User: The target is a YunG family protein from Bacillales, possibly a single domain of it, and the binder is a helical minibinder of 85 residues.

Target: MNNINHEKILKALFEAWSIESSSKWTVSNPASGQCGVTAIVIQEIFGGEIVRTKISDGAWHYYNEIHHRRYDFTESQFDVAPQYEDIRSTREEAFSDTNLDQYTYLIKSFKNALGMV

Starting binder: QEESESERKFLYFYYRIEFFIKNYPKELRATKSKGSKKALKRAFEAAFLYTFKRFLKIRPRSEEHRKAFEELIKEALELLRIISQ

Structure prediction before any mutation:
């Protein structure tokens, strides 16, 4: 199947994200700081590649490429959209942006929000 | 149905705004001090305005998304009326 259910995934992510998956989470910007951990969890469940681009403050922004399509599930955190360069990245590089506790929380909470047991 | 980049961007921001509407009253009630409540209201209004201005510039193509857009705007305005009293 070449299509993923983008809306179902986004809805589940908003339910799953919390201060436990990123210390920058707020009610006004729940995707804040979630890019690395989200890219890893999405790749784990749906496959595809982790990709990255440099944002204006010099940090790396991580997201996904699935079936040759770009998915930046945490784009809503930004006031100005990144210039997407879709640079091939790795789980290890994305993990530098998160930690085991945040990852363990998000994969569990996201699976629960999707109805996976 | 094939999703355009514009339709994906609509959904990214739609769910952020919906999350505001759903969770802001709970966050406000959970905030204990009057000074912290005032700061939270200002931060919410600033973040909402910022996101809302971007959301208004997205032109969803599907009738389903245009209808969802209009309904969400009505809910957002109602919330603002309630919290500004």
């Amino acid at each position: 199947m070449n299509n993923i259910n983008h809306e179902k995934i986004l809805k589940a992510l908003f339910e799953a994200w919390s201060i436990e998956s990123s210390s920058k989470w707020t009610v006004s910007n729940p995707a804040s700081g979630q890019c690395g951990v989200t890219a890893i969890v999405i790749q784990e469940i749906f496959g595809g590649e982790i990709v990255r681009t440099k944002i204006s403050d010099g940090a790396w922004h991580y997201y996904n490429e699935i079936h040759h399509r770009r998915y930046d599930f945490t784009e809503s955190q930004f006031d100005v959209a990144p210039q997407y360069e879709d640079i091939r990245s790795t789980r290890e590089e994305a993990f530098s942006d998160t930690n085991l506790d945040q990852y363990t929380y998000l994969i569990k909470s996201f699976k629960n929000a999707l109805g996976m047991v | 149905q094939e999703e355009s980049e514009s339709e994906r961007k609509f959904l990214y921001f739609y769910y952020r705004i919906e999350f505001f509407i759903k969770n802001y009253p709970k966050e406000l009630r959970a905030t204990k001090s009057k000074g912290s409540k005032k700061a939270l209201k200002r931060a919410f209004e600033a973040a909402f305005l910022y996101t809302f201005k971007r959301f208004l510039k997205i032109r969803p193509r599907s009738e389903e998304h245009r209808k969802a857009f209009e309904e969400l705007i009505k809910e957002a305005l109602e919330l603002l009326r309630i919290i500004s009293q």

What is the site like?

Advisor: It comprises a target helix bearing H6, E7, L10, K11 and F14, a loop from W25 to P30, and a largely polar stretch from R69 to V80. The binder's first helix makes most of the contacts, with some from the second. All structures and outcomes here come from computational prediction, not measurement.

User: What does Y12Q do to the binder?

Advisor: Y12Q is predicted to improve binding greatly, making this the best design so far. In the first helix, the tyrosine touches target L10 and E75 and hydrogen-bonds to the D72 backbone. Glutamine retains these contacts, meets F73 and adds a hydrogen bond to the S76 backbone. A slimmer, flexible amide probably suits these backbone groups better than a rigid ring.

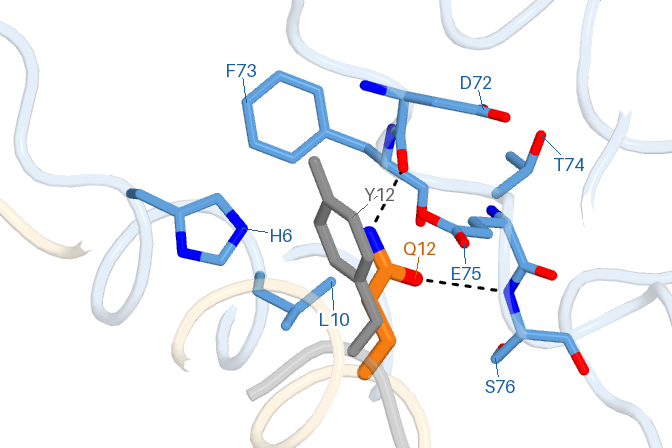
Y12Q, with the old side chain gray, the new one orange and target residues blue, including D72, F73, E75 and S76. These views use one predicted model apiece and draw its polar contacts as dashes; the text follows the consensus of the predictions, so the two can differ.

User: What about adding E2H+K9R+F20A?

Advisor: The variant is a better predicted binder and becomes the best design so far. Histidine at position 2 gives up a salt bridge to target R69, while arginine at 9 preserves one to E75. Alanine at 20 largely withdraws from target V27 and S28, and binder F44 gains contact with S28. No single change can be given the credit.

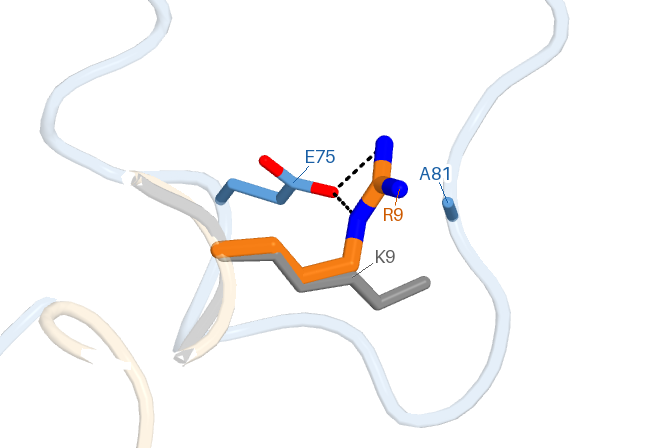
K9R beside target E75 and A81.

User: And R8F, on that background?

Advisor: R8F is predicted to destabilize the complex, so it is dropped. This first-helix arginine lies against target H6 and Y71, near the like-charged R69. Phenylalanine removes that charge pairing and additionally reaches L10, D72 and F73, though binder E3 and L11 lose their contacts with H6. Touching more of the target is evidently not enough.

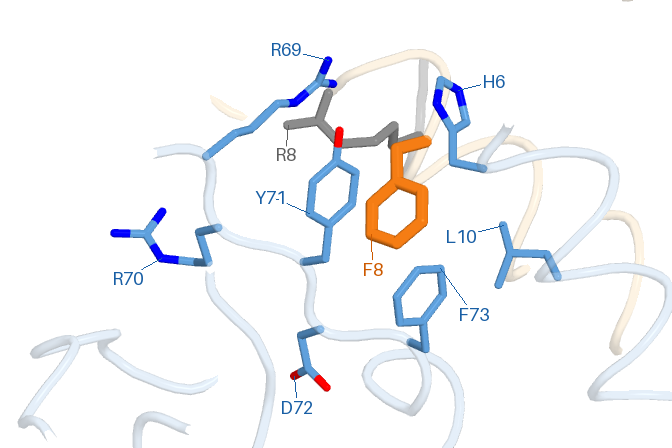
R8F among target H6, L10, R69, Y71 and F73.

User: How does E3I+E18Y+A46K fare?

Advisor: Predicted binding is about the same, and the changes are not kept. E3, in the binder's opening loop, hydrogen-bonds to target H6 and, through the backbone, to R69, but sits near the like-charged E7. Isoleucine makes no lasting contact, nor do positions 18 and 46 before or after. Binder E5 also loses its salt bridge to target R70, suggesting these peripheral links are dispensable.

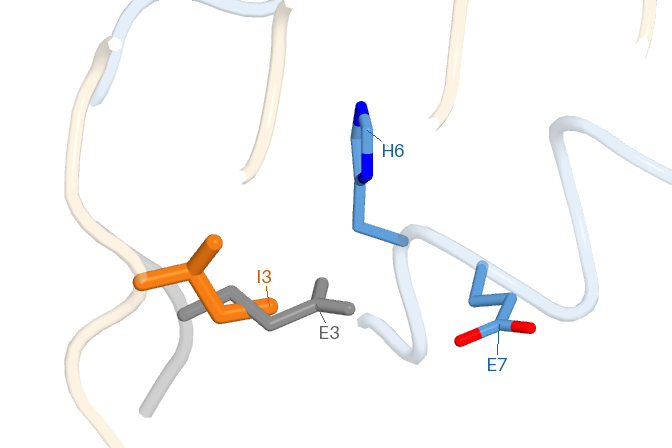
E3I near target H6 and E7.

User: What happens with F44A?

Advisor: F44A is predicted to diminish binding, so phenylalanine stays. From the second helix, its ring rests on target V27 and S28, which alanine cannot reach. Binder N23 picks up contact with V27, but apparently cannot replace the ring's cover of this loop.

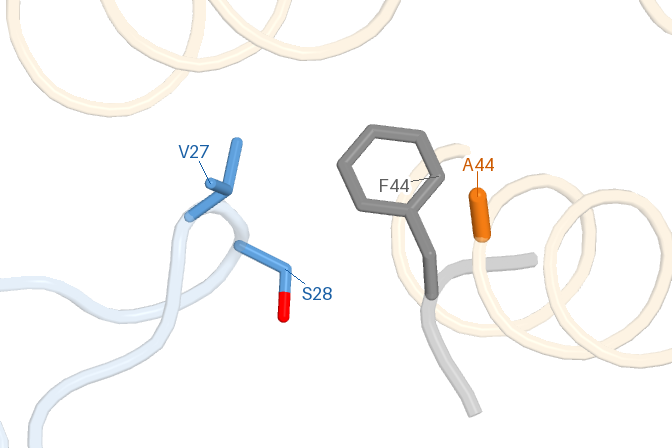
F44A opposite target V27 and S28.

User: And Y24F+E45R+L77K?

Advisor: This variant is predicted to leave binding essentially unchanged and is set aside. Either ring at binder position 24 only grazes target V27, while positions 45 and 77, in the second and third helices, stay clear of the target. Binder F44 loses its V27 contact without evident cost.

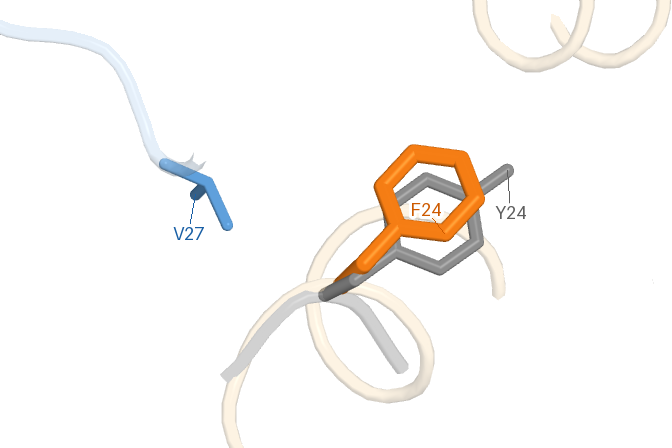
Y24F near target V27.

User: What does R8F+Y24W+T51L give?

Advisor: It gives a poorer predicted binder, which is discarded. Phenylalanine at 8 makes the same contacts as before, tryptophan at 24 only skims target V27, and leucine at 51 newly brushes S28. Since R8F is unfavorable alone, it is the likely cause, and the other changes do not rescue it.

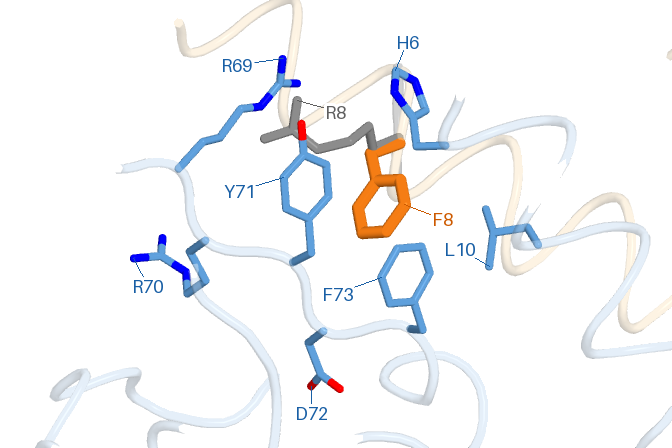
R8F, from the combined variant, beside target H6, Y71, D72 and F73.

User: What about R8L?

Advisor: R8L is predicted to impair binding, so arginine remains. Leucine retains target H6 and Y71 and adds F73, while binder R54 trades its hydrogen bond to target D79 for a salt bridge to E75. Both hydrophobic replacements fall short, suggesting that a long, polar-tipped side chain suits this spot, though the contacts do not clearly show why.

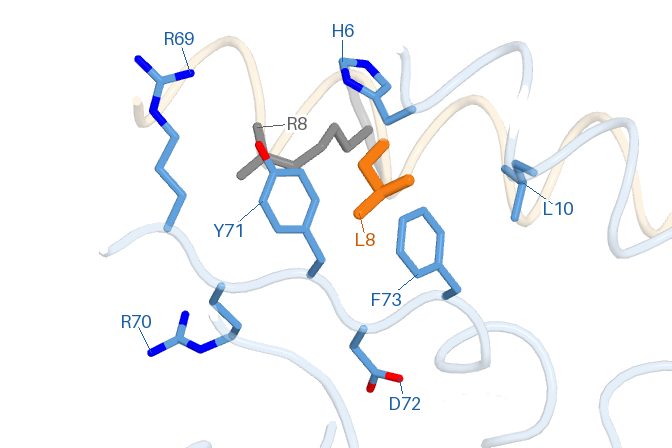
R8L next to target H6, Y71 and F73.

User: And E3S?

Advisor: E3S makes little difference to predicted binding and is not adopted. Serine gives up the hydrogen bonds to target H6 and R69, only just reaching the latter, but also removes the negative charge near E7. These effects may cancel, or each may be small.

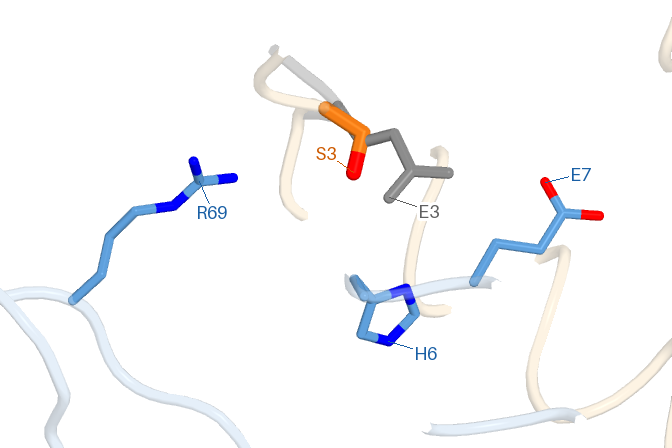
E3S near target H6, E7 and R69.

User: How about E3I+R16I+N23K?

Advisor: The combination is predicted to destabilize the complex severely and is dropped. Binder R16, midway along the first helix, touches target F14 and N29 and hydrogen-bonds to the backbones of S28 and S76. Isoleucine contacts F14, S28 and P30, but its side chain cannot form those bonds. Positions 3 and 23 make only faint contact. R16I is the main suspect, although this variant does not isolate it.

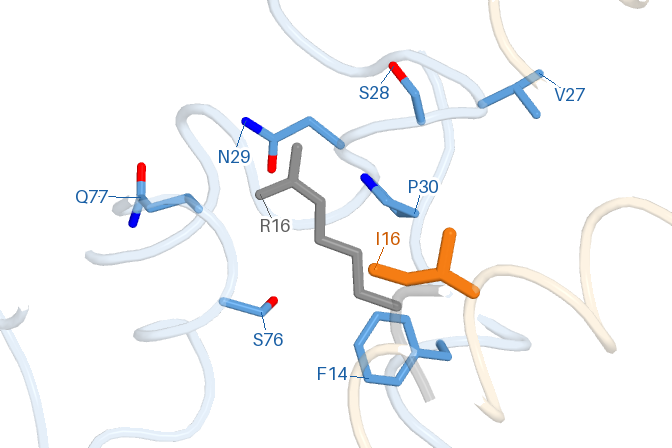
R16I among target F14, S28, N29, P30 and S76.

User: What comes of E3R+E5R+F19L?

Advisor: This is a far poorer predicted binder, so none of the changes is kept. Arginine at 3 forms a salt bridge with target E7. Arginine at 5 forms one with E75, but faces R70, formerly the glutamate's partner, with a like charge. In the first helix, F19 spans target F14, W25, V27 and P30, whereas leucine reaches only F14. That lost hydrophobic packing plausibly contributes, as may the charge reversals.

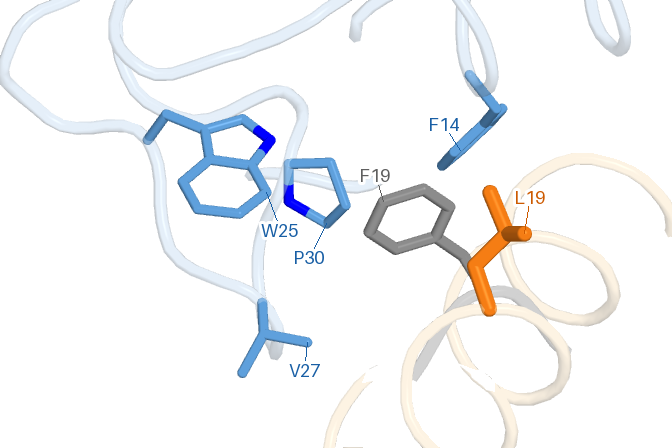
F19L facing target F14, W25, V27 and P30.

User: And Q1N?

Advisor: Q1N has no appreciable effect on predicted binding and is left out. Neither amide at the binder's tip makes lasting contact with the target.

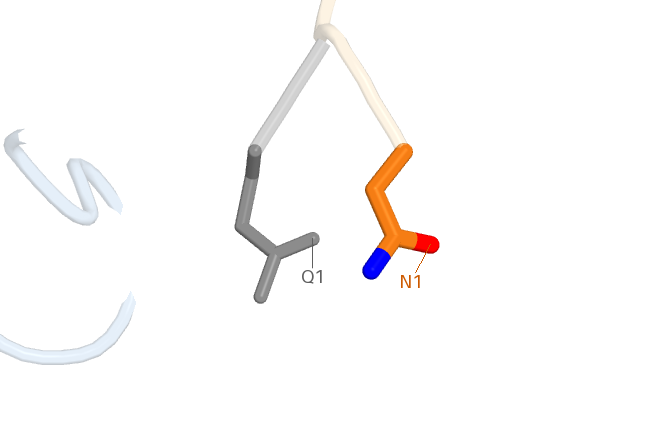
Q1N, with the old binder overlaid on the new pose and no target residue close enough to draw.

User: What does R54Q do?

Advisor: The predicted stability of the complex holds roughly steady, and the best design so far stands. From the second helix, arginine hydrogen-bonds to the backbone of target D79, a residue the shorter glutamine scarcely reaches. That bond seems to contribute little.

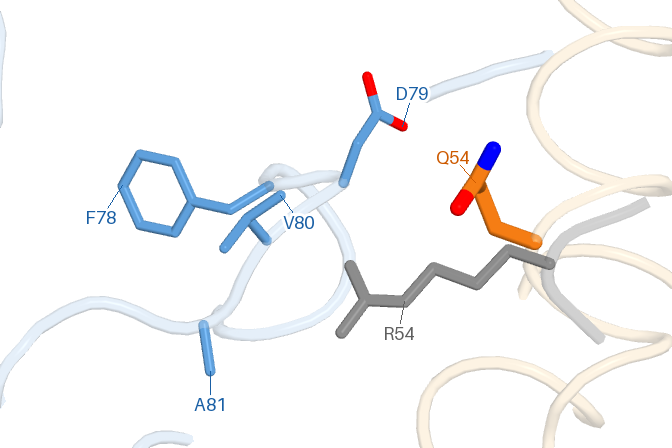
R54Q beside target F78, D79 and V80.

User: And Y15L?

Advisor: Y15L is a comparable predicted binder and is not carried forward. Leucine loses the tyrosine's hydrogen bond to target E7 but still lies against L10, K11 and F14. Nonpolar contact with this target helix probably matters more than the hydroxyl does.

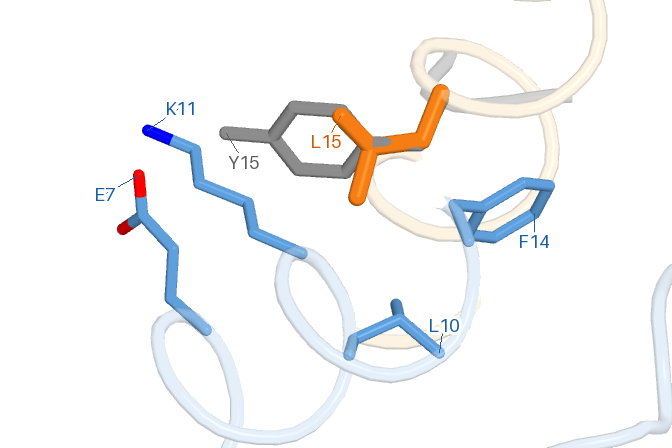
Y15L against target E7, L10, K11 and F14.

User: What about F19M?

Advisor: F19M is predicted to diminish binding sharply, so it is rejected. Like leucine, methionine holds on to target F14 but loses W25, V27 and P30. Here the change stands alone, which suggests that hydrophobicity is insufficient and a broad, flat ring is needed to span the patch.

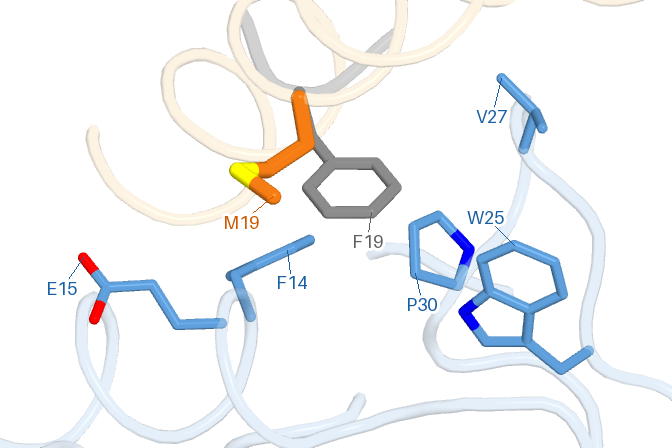
F19M facing target F14, W25, V27 and P30.

User: And R16L?

Advisor: R16L is predicted to impair binding heavily and is not kept. Leucine touches target F14, P30 and S76 but, like isoleucine, forfeits the hydrogen bonds to the S28 and S76 backbones. Arginine probably ties these separate target segments to the binder, its polar tip bonding where a hydrocarbon cannot.

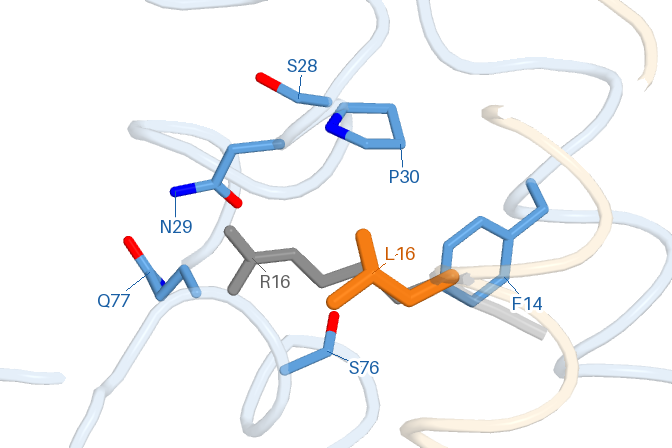
R16L among target F14, S28, P30 and S76.

User: Which design is best overall, and what does this target want?

Advisor: The best carries E2H+K9R+Y12Q+F20A and is a far better predicted binder than the start.

Final binder: QHESESERRFLQFYYRIEFAIKNYPKELRATKSKGSKKALKRAFEAAFLYTFKRFLKIRPRSEEHRKAFEELIKEALELLRIISQ

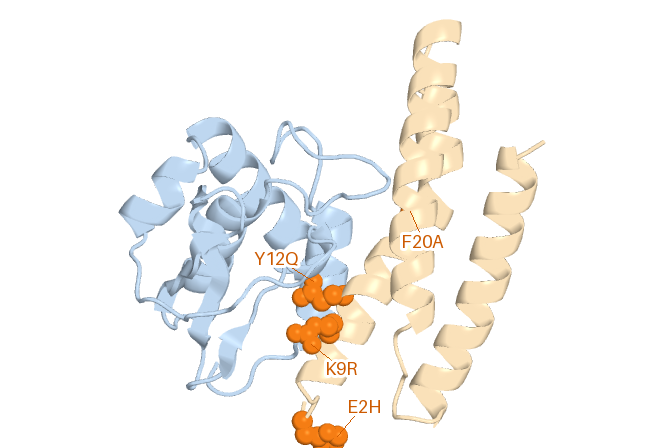
The final complex, with the target pale blue, the binder pale orange and side chains that differ from the start as orange spheres.

The predictions favor polar side chains that reach the target's backbone: glutamine at binder position 12 for D72 and S76, and arginine at 16 for S28 and S76. They also favor phenylalanine at 19 across target F14, W25, V27 and P30, phenylalanine at 44 beside the V27 and S28 loop, and arginine at 8 against H6 and Y71. Position 15 accepts tyrosine or leucine along the target helix, and binder positions 1, 3 and 54 tolerate the single changes tried.

They disfavor hydrophobic replacements at 8 or 16, a return to tyrosine at 12, and loss of the ring at 19 or 44.